A minibinder against an SCP2 sterol-binding domain

A methionine projects from a helix of the target, an SCP2 sterol-binding domain-containing protein from Alphaproteobacteria, and a 63-residue minibinder settles around it. The structures here are predictions, and every change in binding comes from a computational model's assessment of them, with nothing measured.

The target sequence: MPVDQLTDQVRQRVTYAGAFGGRIKLDLNGEGTILLDGASAPPQVSNDDADSDATVKMSMDTLRGLLDGTQDPTLAFMTGKIKVDGSMGYAMKLASLLEE

The starting binder: PSIREQIEALLPVGARLFGDNKKYQKIIRNLAKVDSEAGDDEEILRNVLTLAKATYDEVKASQ

Backbone model:
């Protein structure tokens, strides 16, 4: 239920985004996975646990804060609330997508 | 060189090369906030360095 709600919000955020040519996986600290597949526009969003160019790990609370604008993604990364495995470029793309 | 020394070498160069780029200035502001609270926490400093390098590369590529 909470993961489904967060997934819908992420999907809304990328509704008008262009393709970015890769896959970004959002790992909610084991509570669920949100995959952004940027092969097409708009990027396709699912809960598939597939291979990705970047895996971005955070708590559901951190993701909620990113989506509602109460958590600065730069500060969250610096303080360890966000962990990145793989491409930092795609991780920064994810942060940009979620800010608006 | 230490992680702090690497950060101190990179940030002034980026500020000089990219002027008042908003993404870069945000890193500087957040570093000041973190630095006053965290001091020499190595994990935080590594995260800062990682982000600074990635942002430097992104801004350079966009110019």
């Amino acid at each position: 239920m909470p993961v489904d709600q967060l997934t819908d919000q992420v999907r809304q955020r990328v509704t008008y985004a262009g393709a970015f040519g890769g896959r970004i996986k959002l790992d909610l600290n084991g509570e669920g996975t949100i995959l952004l597949d940027g092969a097409s526009a708009p990027p396709q969003v699912s809960n598939d646990d597939a291979d990705s160019d970047a895996t971005v790990k955070m708590s559901m609370d951190t993701l909620r804060g990113l989506l509602d604008g109460t958590q600065d993604p730069t500060l969250a990364f610096m303080t360890g609330k966000i962990k990145v495995d793989g491409s930092m470029g795609y991780a920064m793309k994810l942060a940009s997508l979620l800010e608006e | 060189p230490s992680i702090r020394e690497q950060i101190e070498a990179l940030l002034p160069v980026g500020a000089r090369l990219f002027g008042d780029n908003k993404k870069y200035q945000k890193i500087i502001r957040n570093l000041a906030k973190v630095d006053s609270e965290a001091g020499d926490d190595e994990e935080i400093l590594r995260n800062v360095l990682t982000l600074a390098k990635a942002t430097y590369d992104e801004v350079k590529a966009s110019q």

That methionine is Met78, which forms a largely nonpolar patch with the target's Thr74, Phe77, Met88 and Met92. The binder's third helix covers it with Asn47, Val48, Thr50, Leu51, Ala54 and Glu58, and its second helix adds Asn30 and Val34. At the edges, binder Lys26 pairs with target Asp72 and Glu99, and binder Glu43 with target Lys83. All mutations are in the binder, and each design derives from the best so far, the parent.

Where proline goes in place of Leu31 and aspartate in place of Leu51, predicted affinity falls steeply. Leu31, on the second helix, only grazes target Met78, but Leu51 lies against Thr74, Phe77, Met78 and Met92. The mutant cannot be placed reliably on the target. A proline within a helix and a charge in a greasy patch could each be responsible.

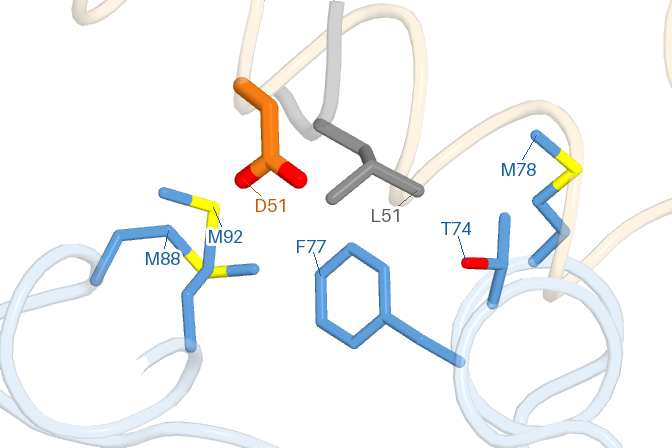
Aspartate in place of Leu51, overlaid on the parent's pose, with the old side chain gray, the new one orange and target Thr74, Phe77, Met78, Met88 and Met92 blue. Dashes in these pictures mark polar contacts in a single prediction; a bond that most other predictions lack is treated as absent in the text.

The bottom line on methionine in place of Lys33 and aspartate in place of Asn47 is much poorer predicted binding. Lys33 has no lasting contact, whereas Asn47 rests on target Phe77 and Met78 and hydrogen-bonds to their backbone. No convincing complex emerges. Aspartate cannot donate hydrogen bonds as an amide does, a plausible cause, though the mutations are not separated.

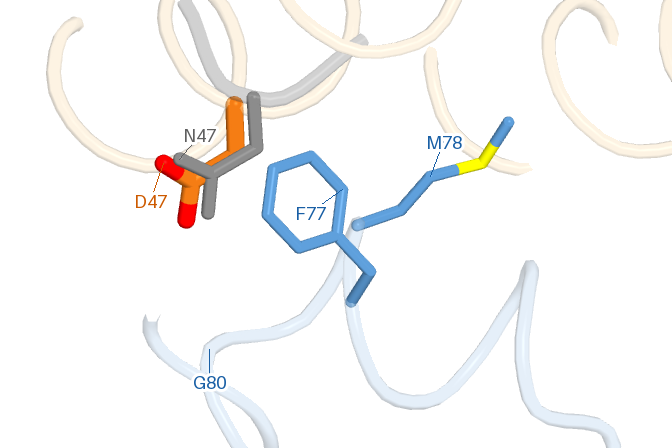
Aspartate in place of Asn47, overlaid on the parent's pose, beside target Phe77, Met78 and Gly80.

Aspartate in place of Leu51, by itself, is expected to leave the binder far less able to bind. Leucine's packing in the middle of the patch again gives way to an undefined binding mode, so this mutation suffices without the proline. Presumably a carboxylate cannot shed its water to sit among methionines and a phenyl ring.

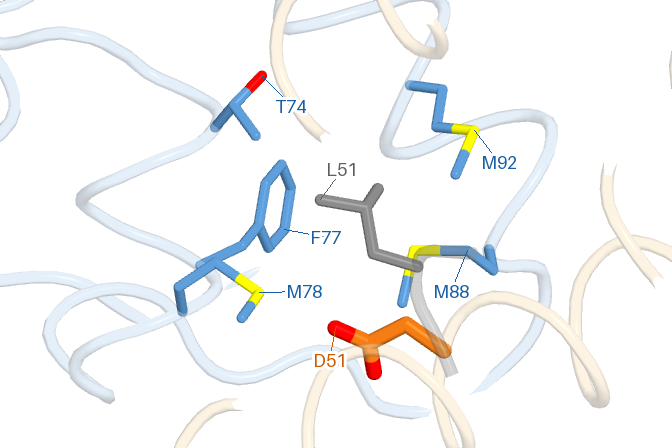
Aspartate in place of Leu51, with target Thr74, Phe77, Met78, Met88 and Met92.

With leucine in place of Gly14, the modelled complex seems far more tightly bound. Neither residue, on the first helix, keeps any contact with the target. Elsewhere, binder Asn30 shifts its packing from Met78 to Leu75, Lys26 loses Glu99, and Glu58 eases off Met92. These changes do not explain the gain; leucine may steady the fold, being a better helix former than glycine. This design becomes the parent.

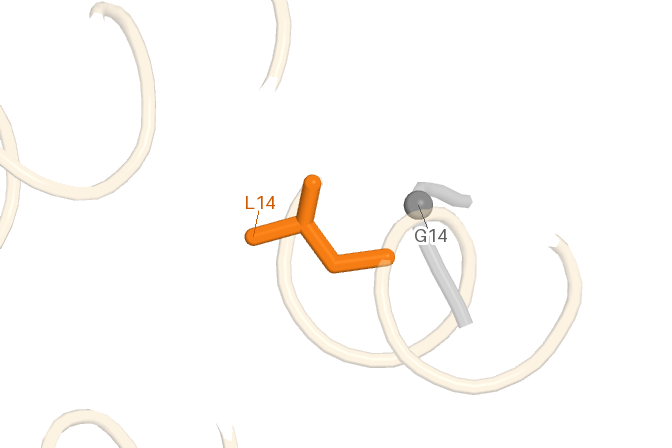
Leucine in place of Gly14, with no target residue near enough to draw.

Where glutamine goes in place of Asn30 and phenylalanine in place of Ile44, computed affinity drops sharply. Asn30 hydrogen-bonds to target Asp72 and Thr74 and touches Leu75. Glutamine keeps the Asp72 bond but merely leans on Thr74, which binder Ile27 no longer contacts. Phe44 reaches Met78 and Thr79, where isoleucine only skimmed Met78. The longer amide may fit poorly, or the ring may crowd the interface.

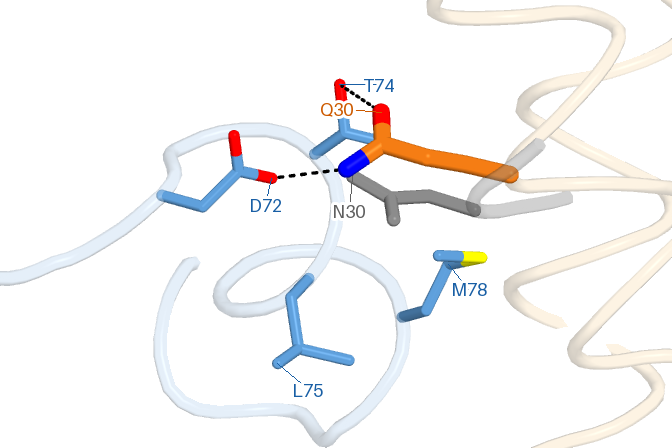
Glutamine in place of Asn30, with target Asp72, Thr74, Leu75 and Met78.

For arginine in place of Glu43 and glutamine in place of Leu51, the prediction is poorer binding. Reversing the charge at 43 removes the salt bridge to target Lys83. Glutamine still meets Thr74, Phe77 and Met78 but loses Met92. A neutral amide seems easier to accommodate here than aspartate, although either mutation could account for the loss.

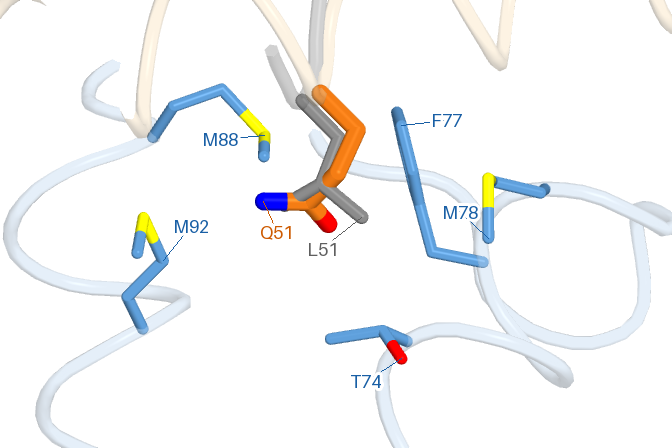
Glutamine in place of Leu51, with target Thr74, Phe77, Met78, Met88 and Met92.

Methionine in place of Leu31 with proline in place of Asn47 is predicted to leave the binder much less able to bind. Met31 lies against target Met78, as leucine does in this parent. Proline touches Phe77 but gives up the packing and backbone hydrogen bond to Met78, and binder Glu43 parts from Lys83. Proline is the likelier culprit, since it has no donor and may distort the third helix.

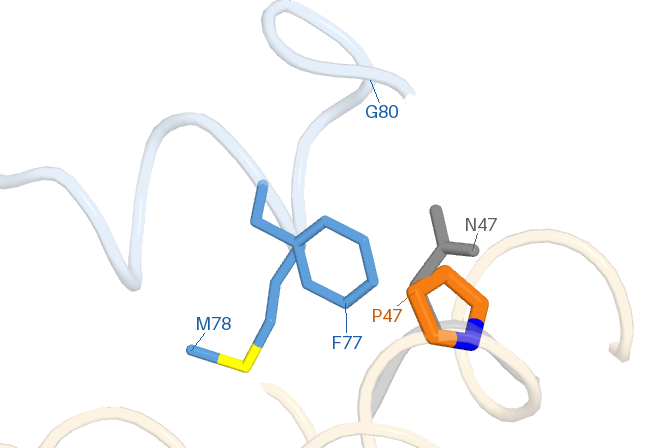
Proline in place of Asn47, with target Phe77, Met78 and Gly80.

With aspartate in place of Glu58, the modelled complex seems about as tightly bound. Near the end of the third helix, glutamate only brushes target Met92, and the shorter aspartate sits against it. The charge is conserved and the closer contact brings no evident benefit, so the parent stays.

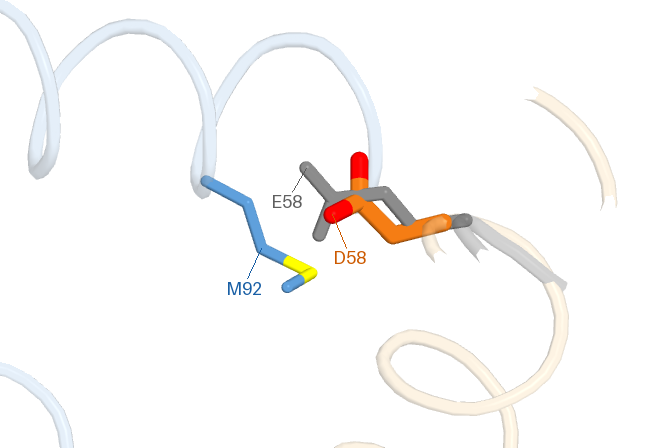
Aspartate in place of Glu58, beside target Met92.

Where asparagine goes in place of Thr55, predicted affinity is preserved. Both small polar residues make only glancing contact with target Met92. Binder Ala54 picks up Met92 while Ile27 loses Thr74, perhaps an even trade. The mutation is not carried forward.

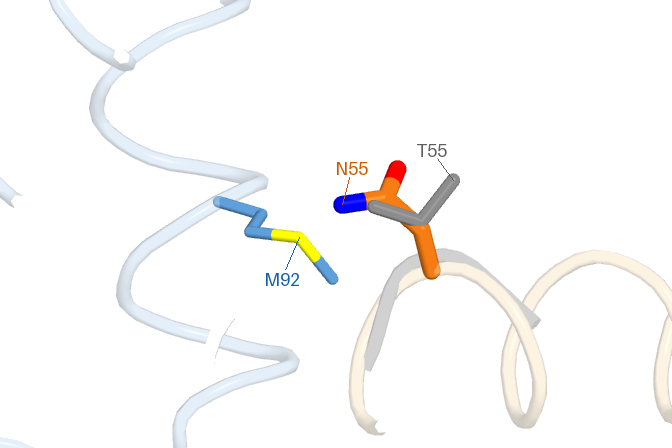
Asparagine in place of Thr55, beside target Met92.

Serine in place of Leu51 comes down to much poorer computed binding. Leucine's contacts with target Thr74, Phe77, Met78 and Met92 give way to a complex with no dependable arrangement. Serine is uncharged, so charge cannot be the whole story at this position. Taken with aspartate and glutamine, it suggests a need for nonpolar bulk, which glutamine's longer chain partly supplies.

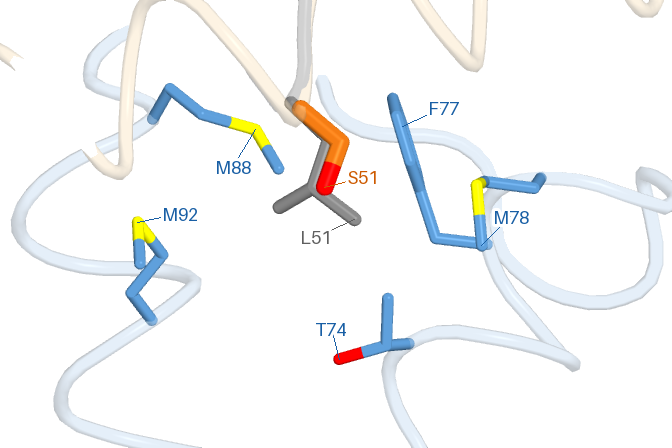
Serine in place of Leu51, with target Thr74, Phe77, Met78, Met88 and Met92.

Isoleucine in place of Lys26 with leucine in place of Ile28 is expected to leave the binder better able to bind. On the second helix, the salt bridge to target Asp72 dwindles to a light touch, and position 28 stays out of contact. Binder Glu58 now settles on Met92. Better packing within the binder is conceivable, but neither mutation can be credited alone. Both pass into the new parent.

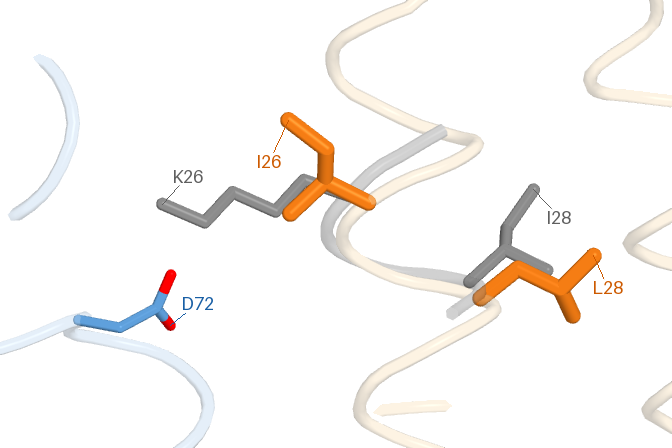
Isoleucine in place of Lys26 and leucine in place of Ile28, with target Asp72.

With aspartate in place of Glu58 in this parent, the modelled complex seems far more loosely bound. Either acid contacts target Met92, but other residues shift. Binder Asn30 exchanges its hydrogen bond to Thr74 for simple packing, Ile27 moves from Thr74 to Met78, and Leu51 loses Thr74 as Ile26 gains it. That rearrangement may be why a previously neutral mutation is now costly.

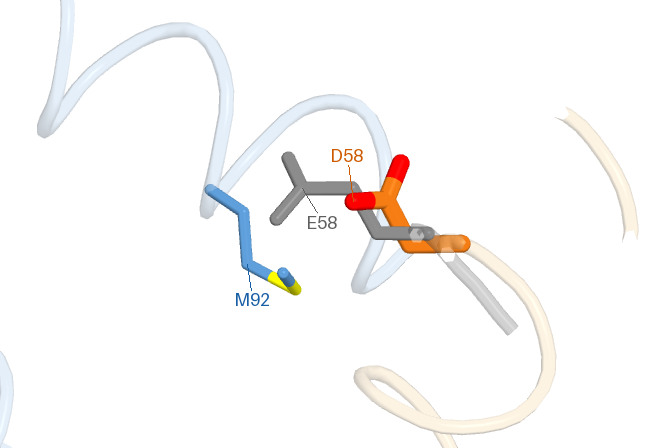
Aspartate in place of Glu58, next to target Met92.

Where asparagine goes in place of Leu31 and methionine in place of Thr55, predicted affinity falls a long way. Asparagine abandons leucine's contact with target Met78, while Met55 hardly reaches Met92, like the threonine before it. Binder Ala54 gains Met92, but Asn30 loses its hydrogen bond to Thr74. Removing nonpolar cover from Met78 is a reasonable explanation, though Met55 may contribute.

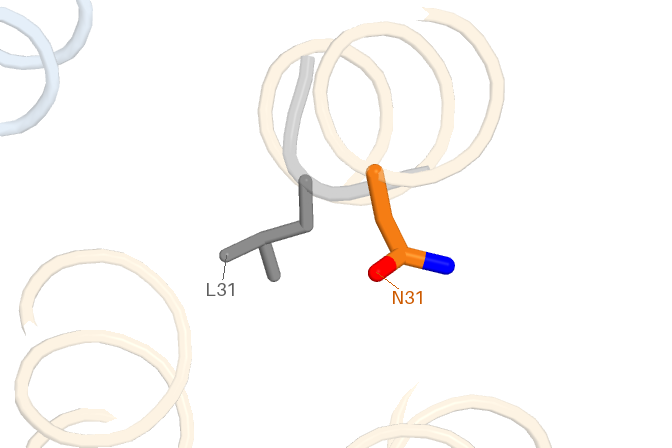
Asparagine in place of Leu31, with the parent overlaid on the new pose and no target residue near enough to draw.

The bottom line on lysine in place of Ile26 and isoleucine in place of Val59 is essentially unchanged predicted binding. Lysine restores the salt bridge to target Asp72, and position 59, on the third helix, remains out of contact. The bridge seems worth little, perhaps because water competes for it. The parent is retained.

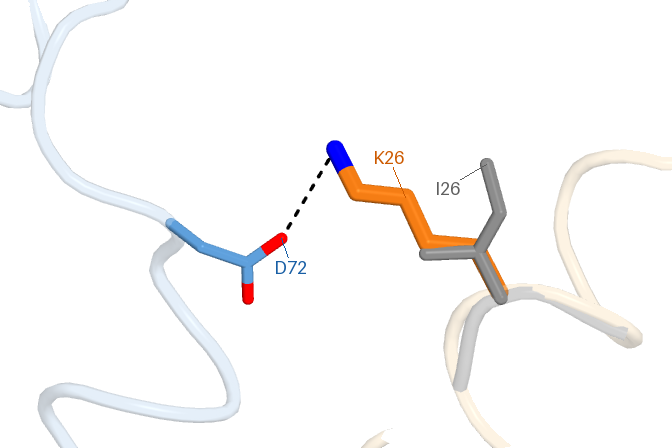
Lysine in place of Ile26, beside target Asp72.

A design with alanine in place of Phe18, methionine in place of Leu31, aspartate in place of Glu58 and isoleucine in place of Val59 is predicted to be better able to bind. Positions 18, on the first helix, and 59 have no lasting target contact before or after. Met31 keeps target Met78, Asp58 keeps Met92, and binder Asn47 stops leaning on Phe77. The contacts do not explain the gain, and the effect of Asp58 apparently depends on its surroundings. All four mutations enter the new parent.

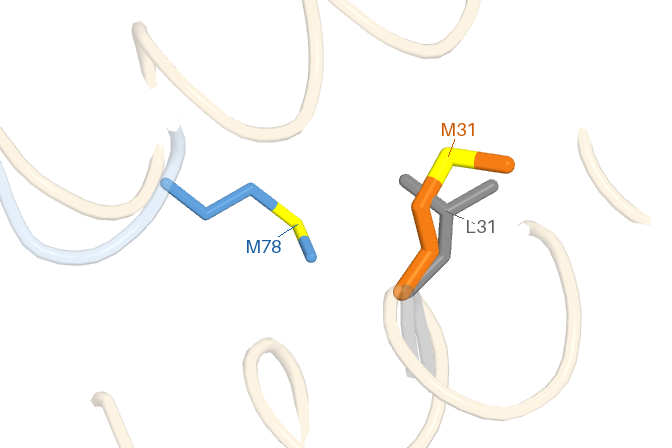
Methionine in place of Leu31, beside target Met78.

With isoleucine in place of Thr50, the computed complex seems just about as tightly bound. Both beta-branched side chains lie against target Phe77 and Met88. The hydroxyl appears dispensable and the extra nonpolar surface unrewarded, so threonine stays.

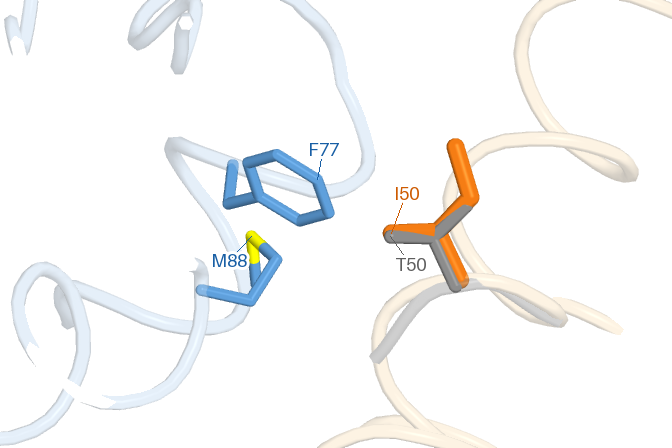
Isoleucine in place of Thr50, with target Phe77 and Met88.

Where the binder has glutamine in place of Ile27, phenylalanine in place of Val34, leucine in place of Ile44 and methionine in place of Thr50, predicted affinity drops heavily. Ile27's packing against target Thr74 becomes faint contact with Thr74 and Met92. Phe34 loses valine's hold on Met78, Leu44 moves from the fringe of Met78 to Thr79, and Met50 keeps Phe77 but loses Met88. Binder Asn30 also loses its bond to Thr74. The larger side chains may spoil the fit, but no single mutation can be blamed.

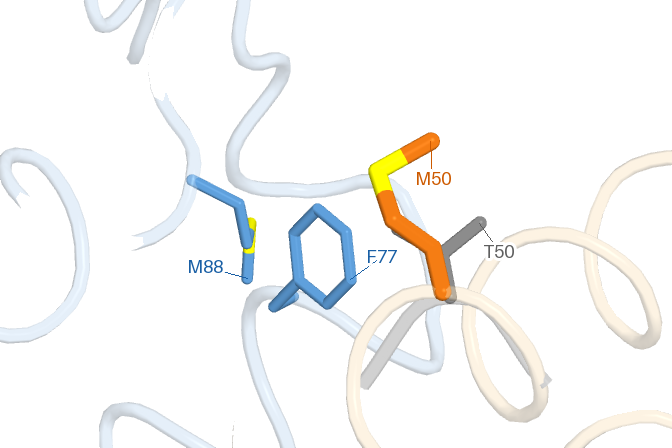
Methionine in place of Thr50, with target Phe77 and Met88.

For arginine in place of Ile26, the computed verdict is binding largely unaffected. Arginine forms salt bridges to target Asp72 and Glu99, where isoleucine scarcely reaches Asp72. As with lysine, ion pairs at this edge seem to add little, and the parent stands.

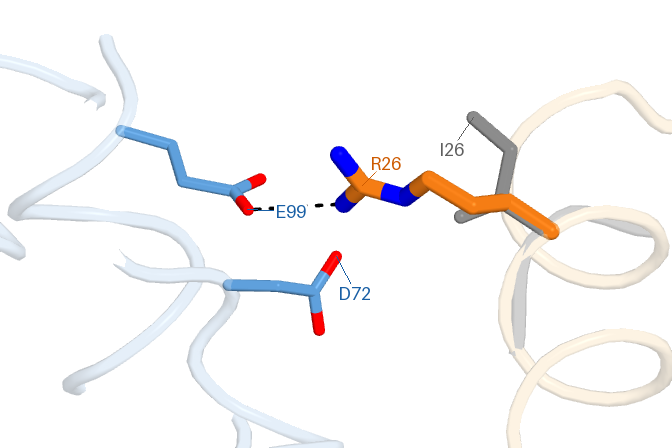
Arginine in place of Ile26, with target Asp72 and Glu99.

The best design overall: PSIREQIEALLPVLARLAGDNKKYQIILRNMAKVDSEAGDDEEILRNVLTLAKATYDDIKASQ

It carries Leu14, Ala18, Ile26, Leu28, Met31, Asp58 and Ile59. Its interface is modelled with confidence, and it is predicted to bind far better than the starting binder.

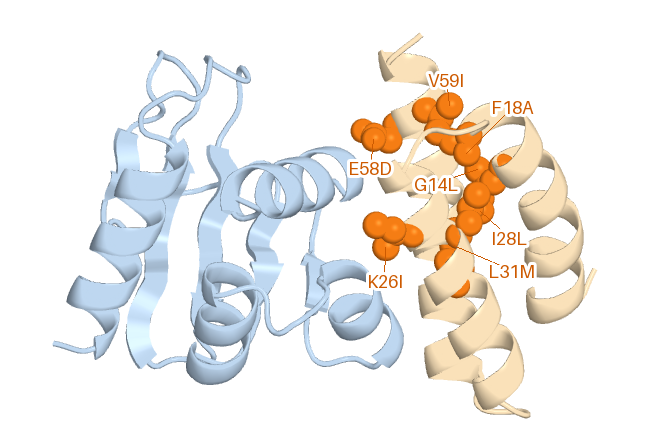
The final complex, with the target pale blue, the binder pale orange and side chains that differ from the start as orange spheres.

The predictions favor a binder that covers the target's methionine-rich patch with medium-sized nonpolar side chains. The clearest case is Leu51, against Thr74, Phe77 and Met78. Leucine or methionine at 31 joins Val34 and Val48 around Met78, Ile27 meets Thr74, and threonine or isoleucine at 50 spans Phe77 and Met88. The favored designs also keep Asn30 bonded to target Asp72 and Thr74, Asn47 bonded to the Met78 backbone, and Glu43 paired with Lys83, although these are only mutated alongside other positions. Away from the interface, leucine is strongly preferred to glycine at 14, probably for the sake of the fold.

The predictions argue against small polar or charged residues at 51 and, less directly, against a polar residue at 31, prolines in the contacting helices and changes that cost Asn30 its bond to Thr74. Salt bridges from position 26 bring no clear predicted gain, and the choice of acid at 58 needs judging afresh in each parent.